User: Which surface does this minibinder cover on the DUF4258 domain-containing protein from Salinibacter ruber?

Target: MTSVPYPDNIAYTAHAVQQMDQRGIAKNVVEKALANGEVIEEYETDEEARYLVHWNEEIQQYTRHIHVVAADQAHGRTVVITAYDPRSQADRWSNDFRTRVD

Starting binder: SLLEEKIEEFAEIIAKNLGIDPETAKAALEAIVAELRKITDDEEEIAETLELAINTPAAVEAFEEDVADYLDKLQ

Folding the sequences together gives this model.
């Protein structure tokens, strides 16, 4: 199980904030995902680790899937690039939203 | 400008992936950026956001959805 070691060192892109607001995803949910979620994809870059985290958010009567796309930057800073509920892209994902269908 | 260069670069990627005209993808992405300008007036930060997304497959897909949703609203 992989987690981000330092959730209070998190920055958000303007796009991430806008999309999270439109999608009803609170920053504290994203921060729980980064702290406790599962890295399901990693992307090679020369400079920064970039990854996709899966998290199940439990809301009173429901469980919601959350995907967070983030990059680890210099000085231990994590930048959230975007966050979304992958059910909006259900045709790209397995039923548990951890594996790409393509 | 750097922002304009990144918009053009990302629009080409999105157009190829969605199978739509590059100018259509560019217009949609420009609309998305215009909304971002209401949150921040720092064009360099917006350009860096696009550059981060361009190199991150899941982020590209999220922007593709945003472009597709914008185009659906026009119809």
């Amino acid at each position: 199980m992989t987690s981000v070691p330092y959730p209070d060192n998190i920055a958000y892109t303007a796009h991430a904030v806008q999309q999270m607001d439109q999608r009803g995803i609170a920053k504290n949910v994203v921060e729980k995902a980064l702290a406790n979620g599962e890295v399901i994809e990693e992307y090679e870059t020369d400079e920064e680790a970039r990854y996709l985290v899966h998290w199940n958010e439990e809301i009173q009567q429901y469980t919601r899937h959350i995907h967070v796309v983030a990059a680890d930057q210099a000085h231990g800073r994590t930048v959230v690039i975007t966050a979304y509920d992958p059910r909006s892209q259900a045709d790209r994902w397995s039923n548990d939203f951890r594996t790409r269908v393509d | 400008s750097l922002l304009e260069e990144k918009i053009e670069e990302f629009a080409e990627i999105i157009a190829k992936n969605l199978g739509i005209d590059p100018e259509t993808a560019k217009a949609a992405l420009e609309a998305i950026v215009a909304e971002l300008r209401k949150i921040t007036d720092d064009e360099e930060e917006i350009a860096e956001t696009l550059e981060l997304a361009i190199n991150t497959p899941a982020a590209v897909e999220a922007f593709e959805e945003d472009v597709a949703d914008y185009l659906d609203k026009l119809q």

Advisor: It covers the target helix bearing A14, H15 and Q18, a strand surface including Y43, R50, V69, I81 and Y84, and a polar patch around S88, Q89, R92 and R100. The binder uses its second, third and fourth helices. All structures and binding outcomes here are computed, not measured.

User: What does E35K+L36S+A58M+F63N do to the binder?

Advisor: Binder E35 grazes target Q18, L36 rests on target A14, H15 and Q18, A58 meets target Y43 and L52, and F63 lies against target H15. The set is predicted to be very damaging. No reliable binding arrangement emerges, so no single change can be blamed, and the starting design remains the current lead.

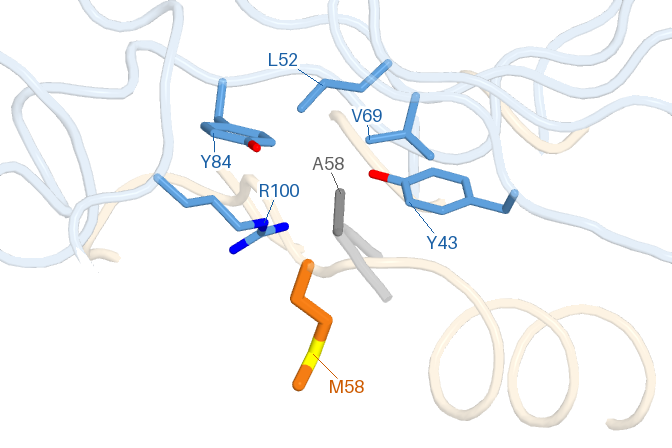
A58M overlaid on the earlier pose near target Y43 and L52, with the old side chain gray, the new one orange and target residues blue. In every panel, a dashed line is a polar contact in that particular model; a bond that most other predictions lack is treated as absent in the text.

User: What about L52I?

Advisor: Binder L52, in the third helix, touches target I81 and makes a backbone hydrogen bond to target R50. The change is predicted to be tolerated, with no clear gain, and is not kept. Isoleucine preserves both contacts and adds packing against target R50, probably fitting because it is similarly sized and nonpolar.

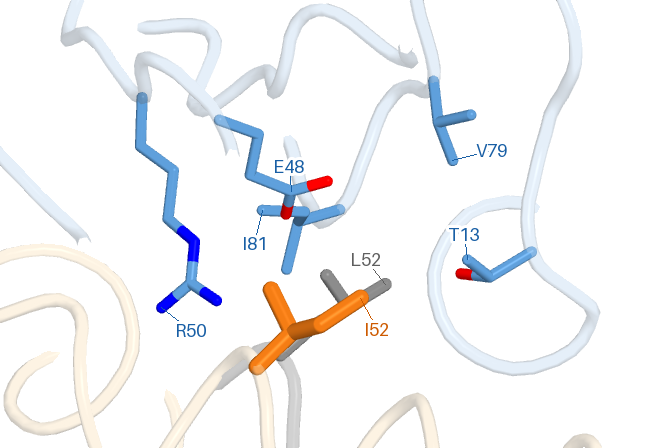
L52I beside target R50 and I81.

User: And I32V+L52F+A59R+D66V?

Advisor: Besides binder L52, this alters I32, which skims target Q18, and A59, which skims target V69, I81 and T82. Binder D66 hydrogen-bonds to target H15 and pairs with target R23. By the model, this design is far less likely to bind, and its placement is uncertain. Arginine may crowd the strands, but its effect is not isolated.

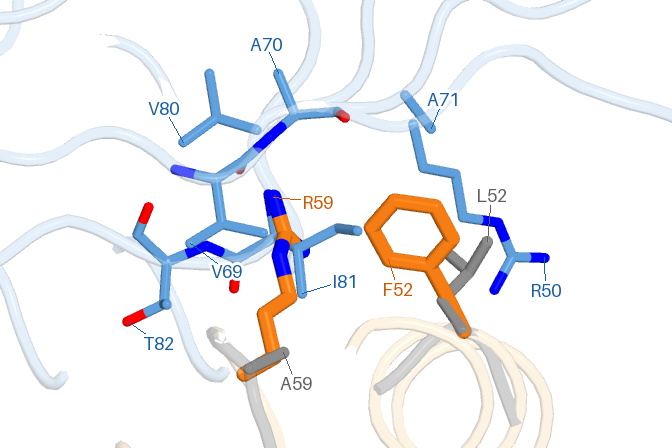
L52F and A59R superimposed on the earlier pose, near target R50, V69 and I81.

User: How does L52H+A58M+E64D+E65L fare?

Advisor: Binder L52 and A58 face the strands, E64 forms a salt bridge with target R92, and E65 hydrogen-bonds to target S88 and Q89. The combination is predicted to impair binding severely. With no dependable complex, disruption of both packing and polar contacts is only a possible explanation.

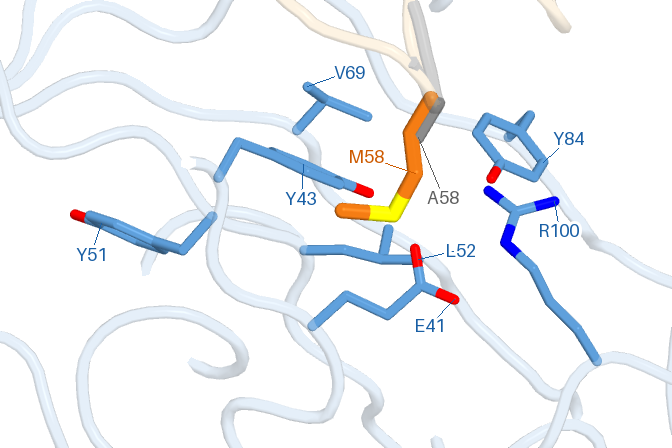
A58M placed on the earlier pose, near target Y43, L52 and V69.

User: What happens with L52Q+T56I+P57E+E61W?

Advisor: Near binder L52, loop residue T56 contacts target Y43, R50 and I81, hydrogen-bonding to the arginine. Binder P57 leans on target Y43, and E61 forms salt bridges with target R92 and R100. Heavy damage to binding is predicted, without a trustworthy arrangement. Removing the hydroxyl and the carboxylate that serve these arginines may contribute.

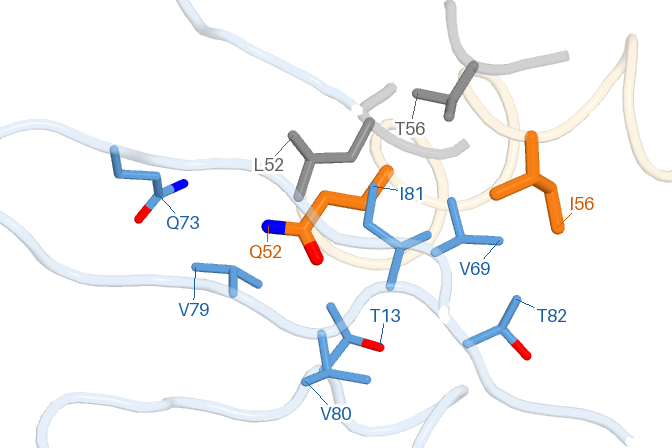
T56I and L52Q overlaid on the earlier pose, near target V69, V79 and I81.

User: And T49Y+L52D+N55Y+E64Q?

Advisor: Binder T49 sits against target T13, L52 against target I81, and N55 lightly against target R50, while E64 pairs with target R92. Binding becomes much less likely in the model, which cannot place this design reliably. Added bulk and a charge replacing leucine are plausible, unseparated causes.

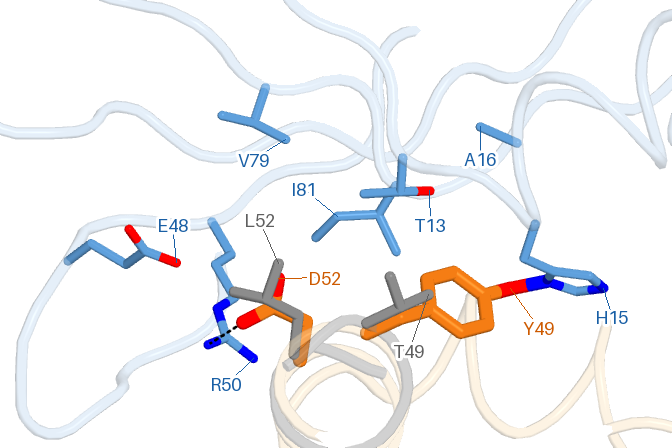
L52D and T49Y near target T13, E48, R50 and I81.

User: What does A59M do alone?

Advisor: Binder A59, in the fourth helix, only brushes target V69, I81 and T82. This single change is predicted to be highly damaging. No convincing complex remains, suggesting that alanine occupies a space too tight for methionine. Light contact need not mean spare room.

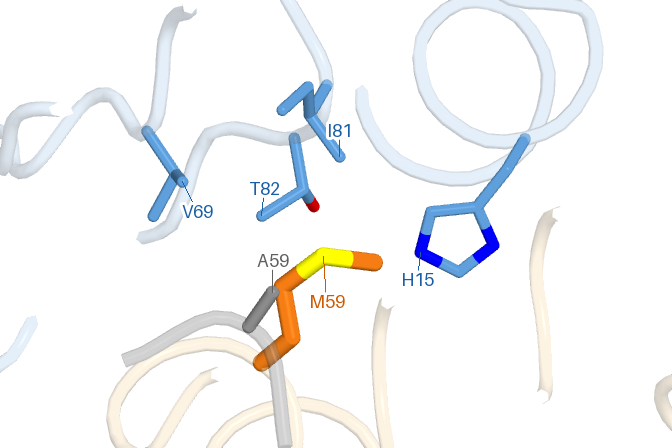
A59M beside target V69, I81 and T82.

User: How about E35N+T49Q+A58V+F63E?

Advisor: Binder E35, T49 and F63 meet target Q18, T13 and H15 respectively, the first only faintly, and A58 meets target Y43 and L52. The model finds this design far less likely to bind and gives no firm placement. Losing the aromatic ring or adding a branched side chain could matter.

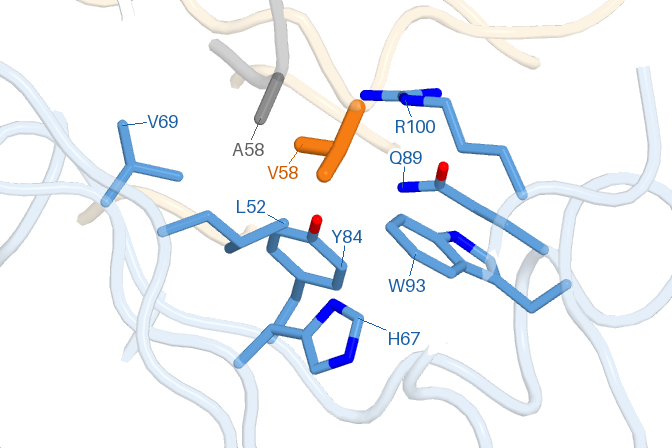
A58V set onto the earlier pose, near target L52, V69 and Y84.

User: And F63Y?

Advisor: Binder F63, in the fourth helix, rests against target H15. Tyrosine is predicted to improve binding, and this design becomes the current lead. The ring contact persists, while binder I39 gains packing with target A14 and V17, and binder D66 gains a hydrogen bond to target Q19. The new hydroxyl shows no bond to the target, so the benefit may come from subtle reseating.

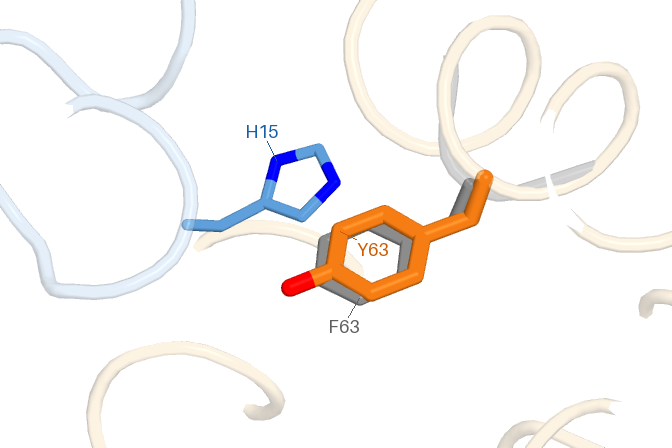
F63Y beside target H15.

User: What about E65Q+A68L?

Advisor: Binder E65 hydrogen-bonds to target S88 and Q89, whereas A68, further along the fourth helix, has no lasting target contact. The pair is predicted to be advantageous and joins F63Y in the current lead. Binder Q65 lies against the same two residues without those hydrogen bonds, and L68 still lacks a steady partner. The contacts do not explain the gain.

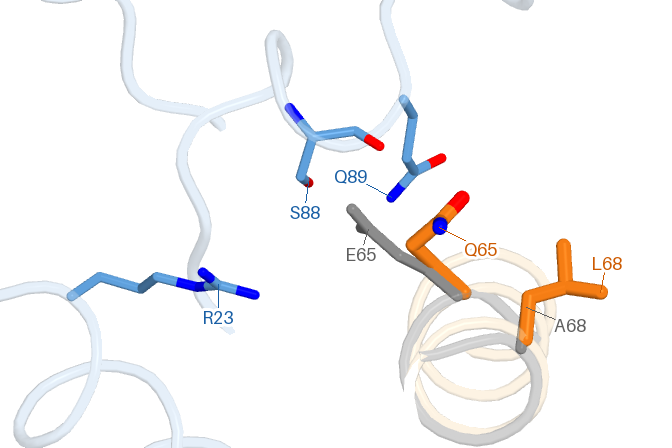
E65Q and A68L with target R23, S88 and Q89.

User: What follows from A58R+E64D+D66M+D69L?

Advisor: Binder A58 faces target Y43 and L52, E64 pairs with target R92, D66 bonds to target H15 and Q19, and D69 grazes target R23. Predicted binding is greatly impaired, with no credible arrangement. Arginine may be too large here, and methionine cannot reproduce aspartate's hydrogen bonds.

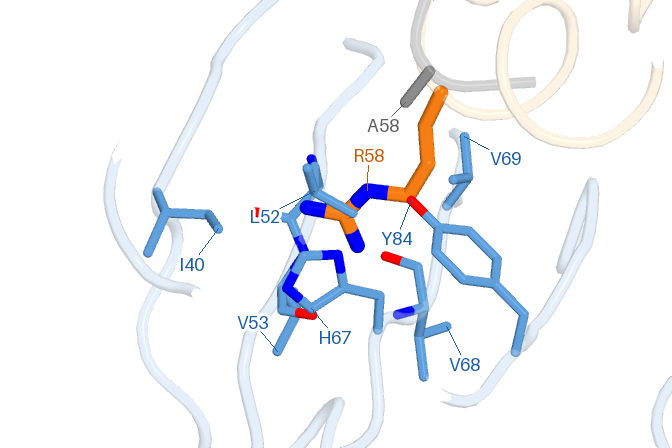
A58R superimposed on the earlier pose, near target L52, V69 and Y84.

User: And L52H+A59Q+E61F+D69L?

Advisor: Binder L52 and A59 lie by target I81, E61 bridges target R92 and R100, and D69 skims target R23. This set is predicted to be severely damaging and leaves the complex unresolved. That fits crowding at binder position 59, although the lost charge pairing could also count.

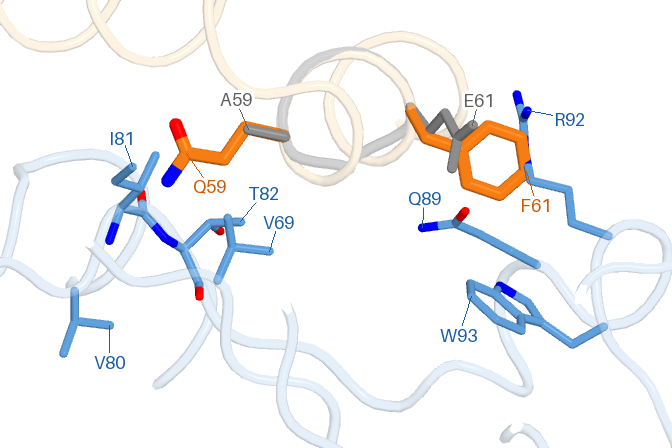
E61F and A59Q overlaid on the earlier pose, near target V69, I81 and R92.

User: How does L36A+I39M+L52F+E61Q do?

Advisor: Binder L36 covers target A14 and H15, and I39 covers target A14, V17 and Q18. Binder L52 meets target R50 and I81, and E61 pairs with target R92 and R100. The design is much less likely to bind, by the model.

Binder A36 scarcely reaches its partners, M39 keeps its own, and Q61 trades salt bridges for a hydrogen bond to target R100. Binder F52 spreads over target R50, V69, A71 and I81, while binder T56 loses packing with target R50 and I81, so the larger ring may displace a useful neighbor.

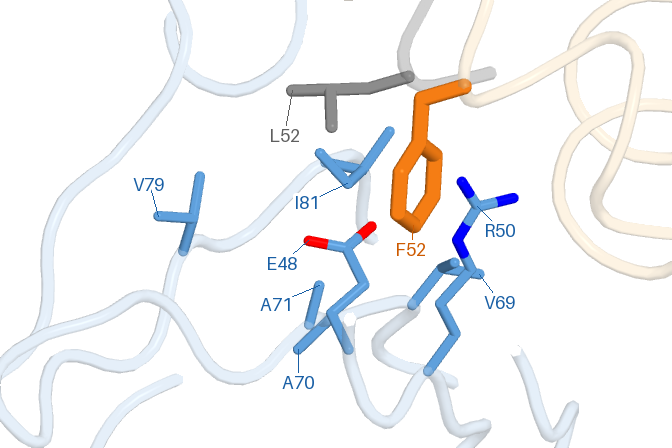
L52F among target R50, V69, A71 and I81.

User: What about L52E?

Advisor: Binder L52 offers a nonpolar side chain to target I81. Glutamate is predicted to impair binding sharply. The backbone bond to target R50 survives, but the packing disappears, the new charge sits near target E48, and binder T49 loses contact with target T13. Charge repulsion and lost hydrophobic contact are the likely causes.

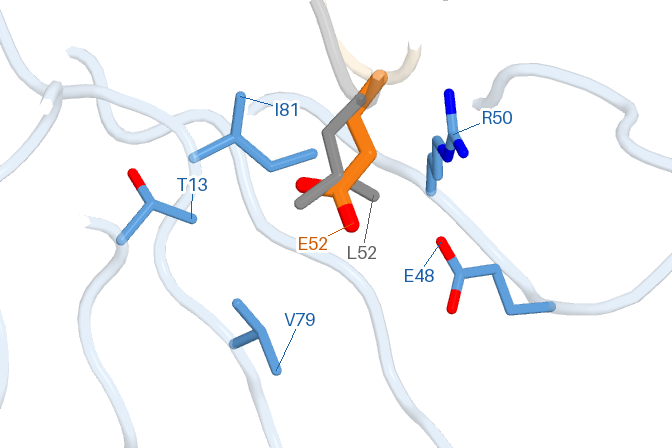
L52E near target E48, R50 and I81.

User: And A34E+L36Q?

Advisor: In the binder's second helix, A34 has no steady partner, while L36 rests on target A14 and H15. The pair is predicted to be very damaging. Binder Q36 hydrogen-bonds to target H15 but leaves target A14, and the bonds from binder T49 to target T13 and binder D66 to target Q19 vanish. The new polar contacts apparently fail to compensate.

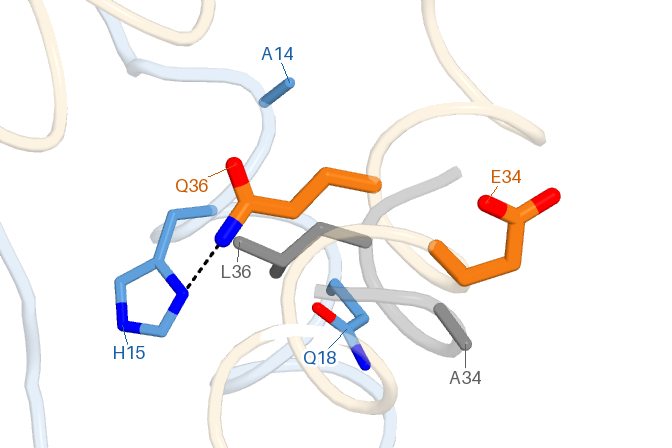
L36Q and A34E with target A14, H15 and Q18.

User: How does T49N+A58M+E61L+D66N fare?

Advisor: Binder T49 touches and hydrogen-bonds to target T13, A58 meets target Y43 and L52, E61 pairs with target R92 and R100, and D66 bonds to target H15 and Q19. The set is predicted to impair binding greatly, and the binder finds no dependable position. Extra bulk against the strands and the loss of an acid beside two arginines are possible reasons, neither tested alone.

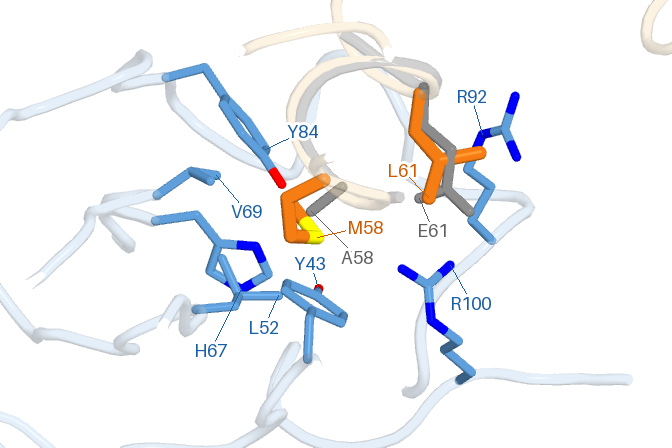
A58M and E61L placed on the earlier pose, near target Y43, L52, R92 and R100.

User: What does L36Q+T40V do?

Advisor: Binder L36 contacts target A14 and H15, and T40, in the following loop, just reaches target A14. This design is less likely to bind than the current lead, by the model. Binder Q36 keeps both contacts and bonds to target Q18, and V40 settles against target A14. However, binder T49 loses its hydrogen bond to target T13, which may offset those gains.

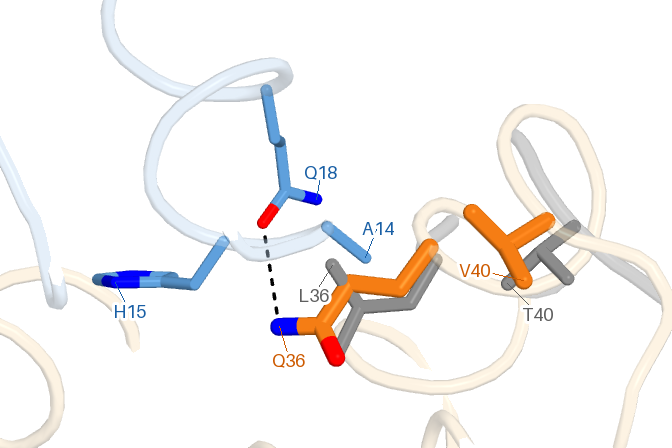
L36Q and T40V with target A14, H15 and Q18.

User: And L36Q+T40V+D41P+T49E?

Advisor: Binder L36 and T40 again start by target A14. Binder D41, in the same loop as T40, has no lasting partner, and T49 rests on and hydrogen-bonds to target T13. The combination is predicted to improve binding and becomes the current lead.

Binder Q36 and V40 both lie against target A14, while P41 makes no steady contact. Binder E49 still touches target T13 and now hydrogen-bonds to the backbone of target A14, at the start of a helix, where exposed amide groups generally suit a carboxylate. Since L36Q+T40V alone is predicted to be damaging, the recovery presumably involves this bond, a loop stiffened by proline, or both.

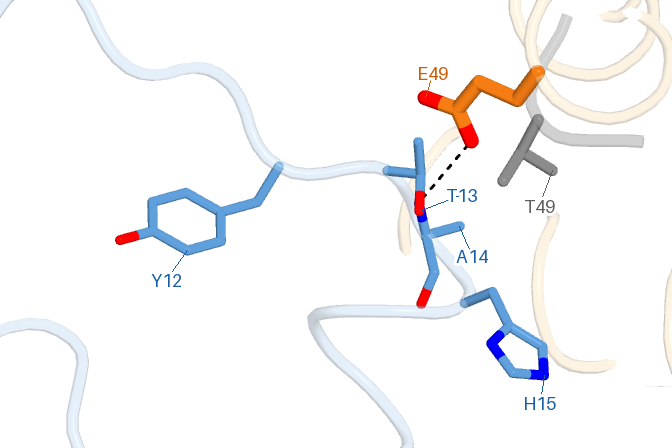
T49E beside target T13, A14 and H15.

User: Which design is best overall?

Advisor: The one carrying L36Q+T40V+D41P+T49E+F63Y+E65Q+A68L. By the model, it is far more likely to bind than the starting design, and its interface is predicted with confidence.

Final binder: SLLEEKIEEFAEIIAKNLGIDPETAKAALEAIVAEQRKIVPDEEEIAEELELAINTPAAVEAYEQDVLDYLDKLQ

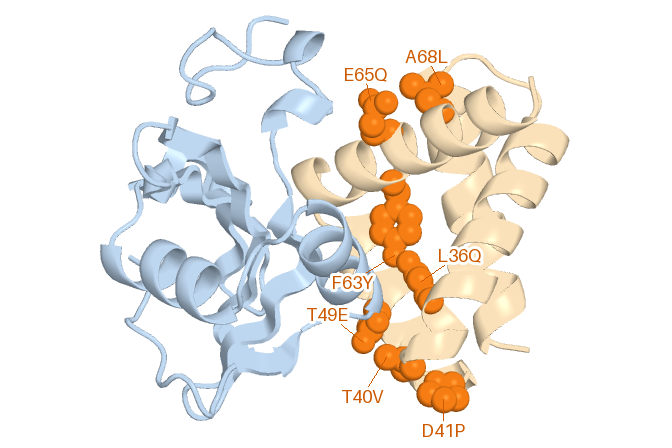
The whole final complex, with the target pale blue, the binder pale orange and side chains that differ from the start as orange spheres.

User: So what does this target want from a binder?

Advisor: Over the target's strands, the predictions favor a close fit: leucine or isoleucine at binder position 52, T56 bonding to target R50, P57 against target Y43, and alanines at 58, 59 and 62. Along the target's helix, they favor nonpolar I39 and V40 by target A14, tyrosine at 63 against target H15, and D66 bonding to target H15 and Q19. Binder E49 reaches the backbone there, though it, Q36, V40 and P41 are supported only as a group. Binder E61 and E64 supply negative charge to the patch around target R92 and R100.

The clearest things to avoid are glutamate at binder position 52 and methionine at 59, each predicted to be very damaging alone. The predictions also disfavor enlarging binder A58 or replacing the acids at 61, 64 and 66, although that evidence comes only from combined changes.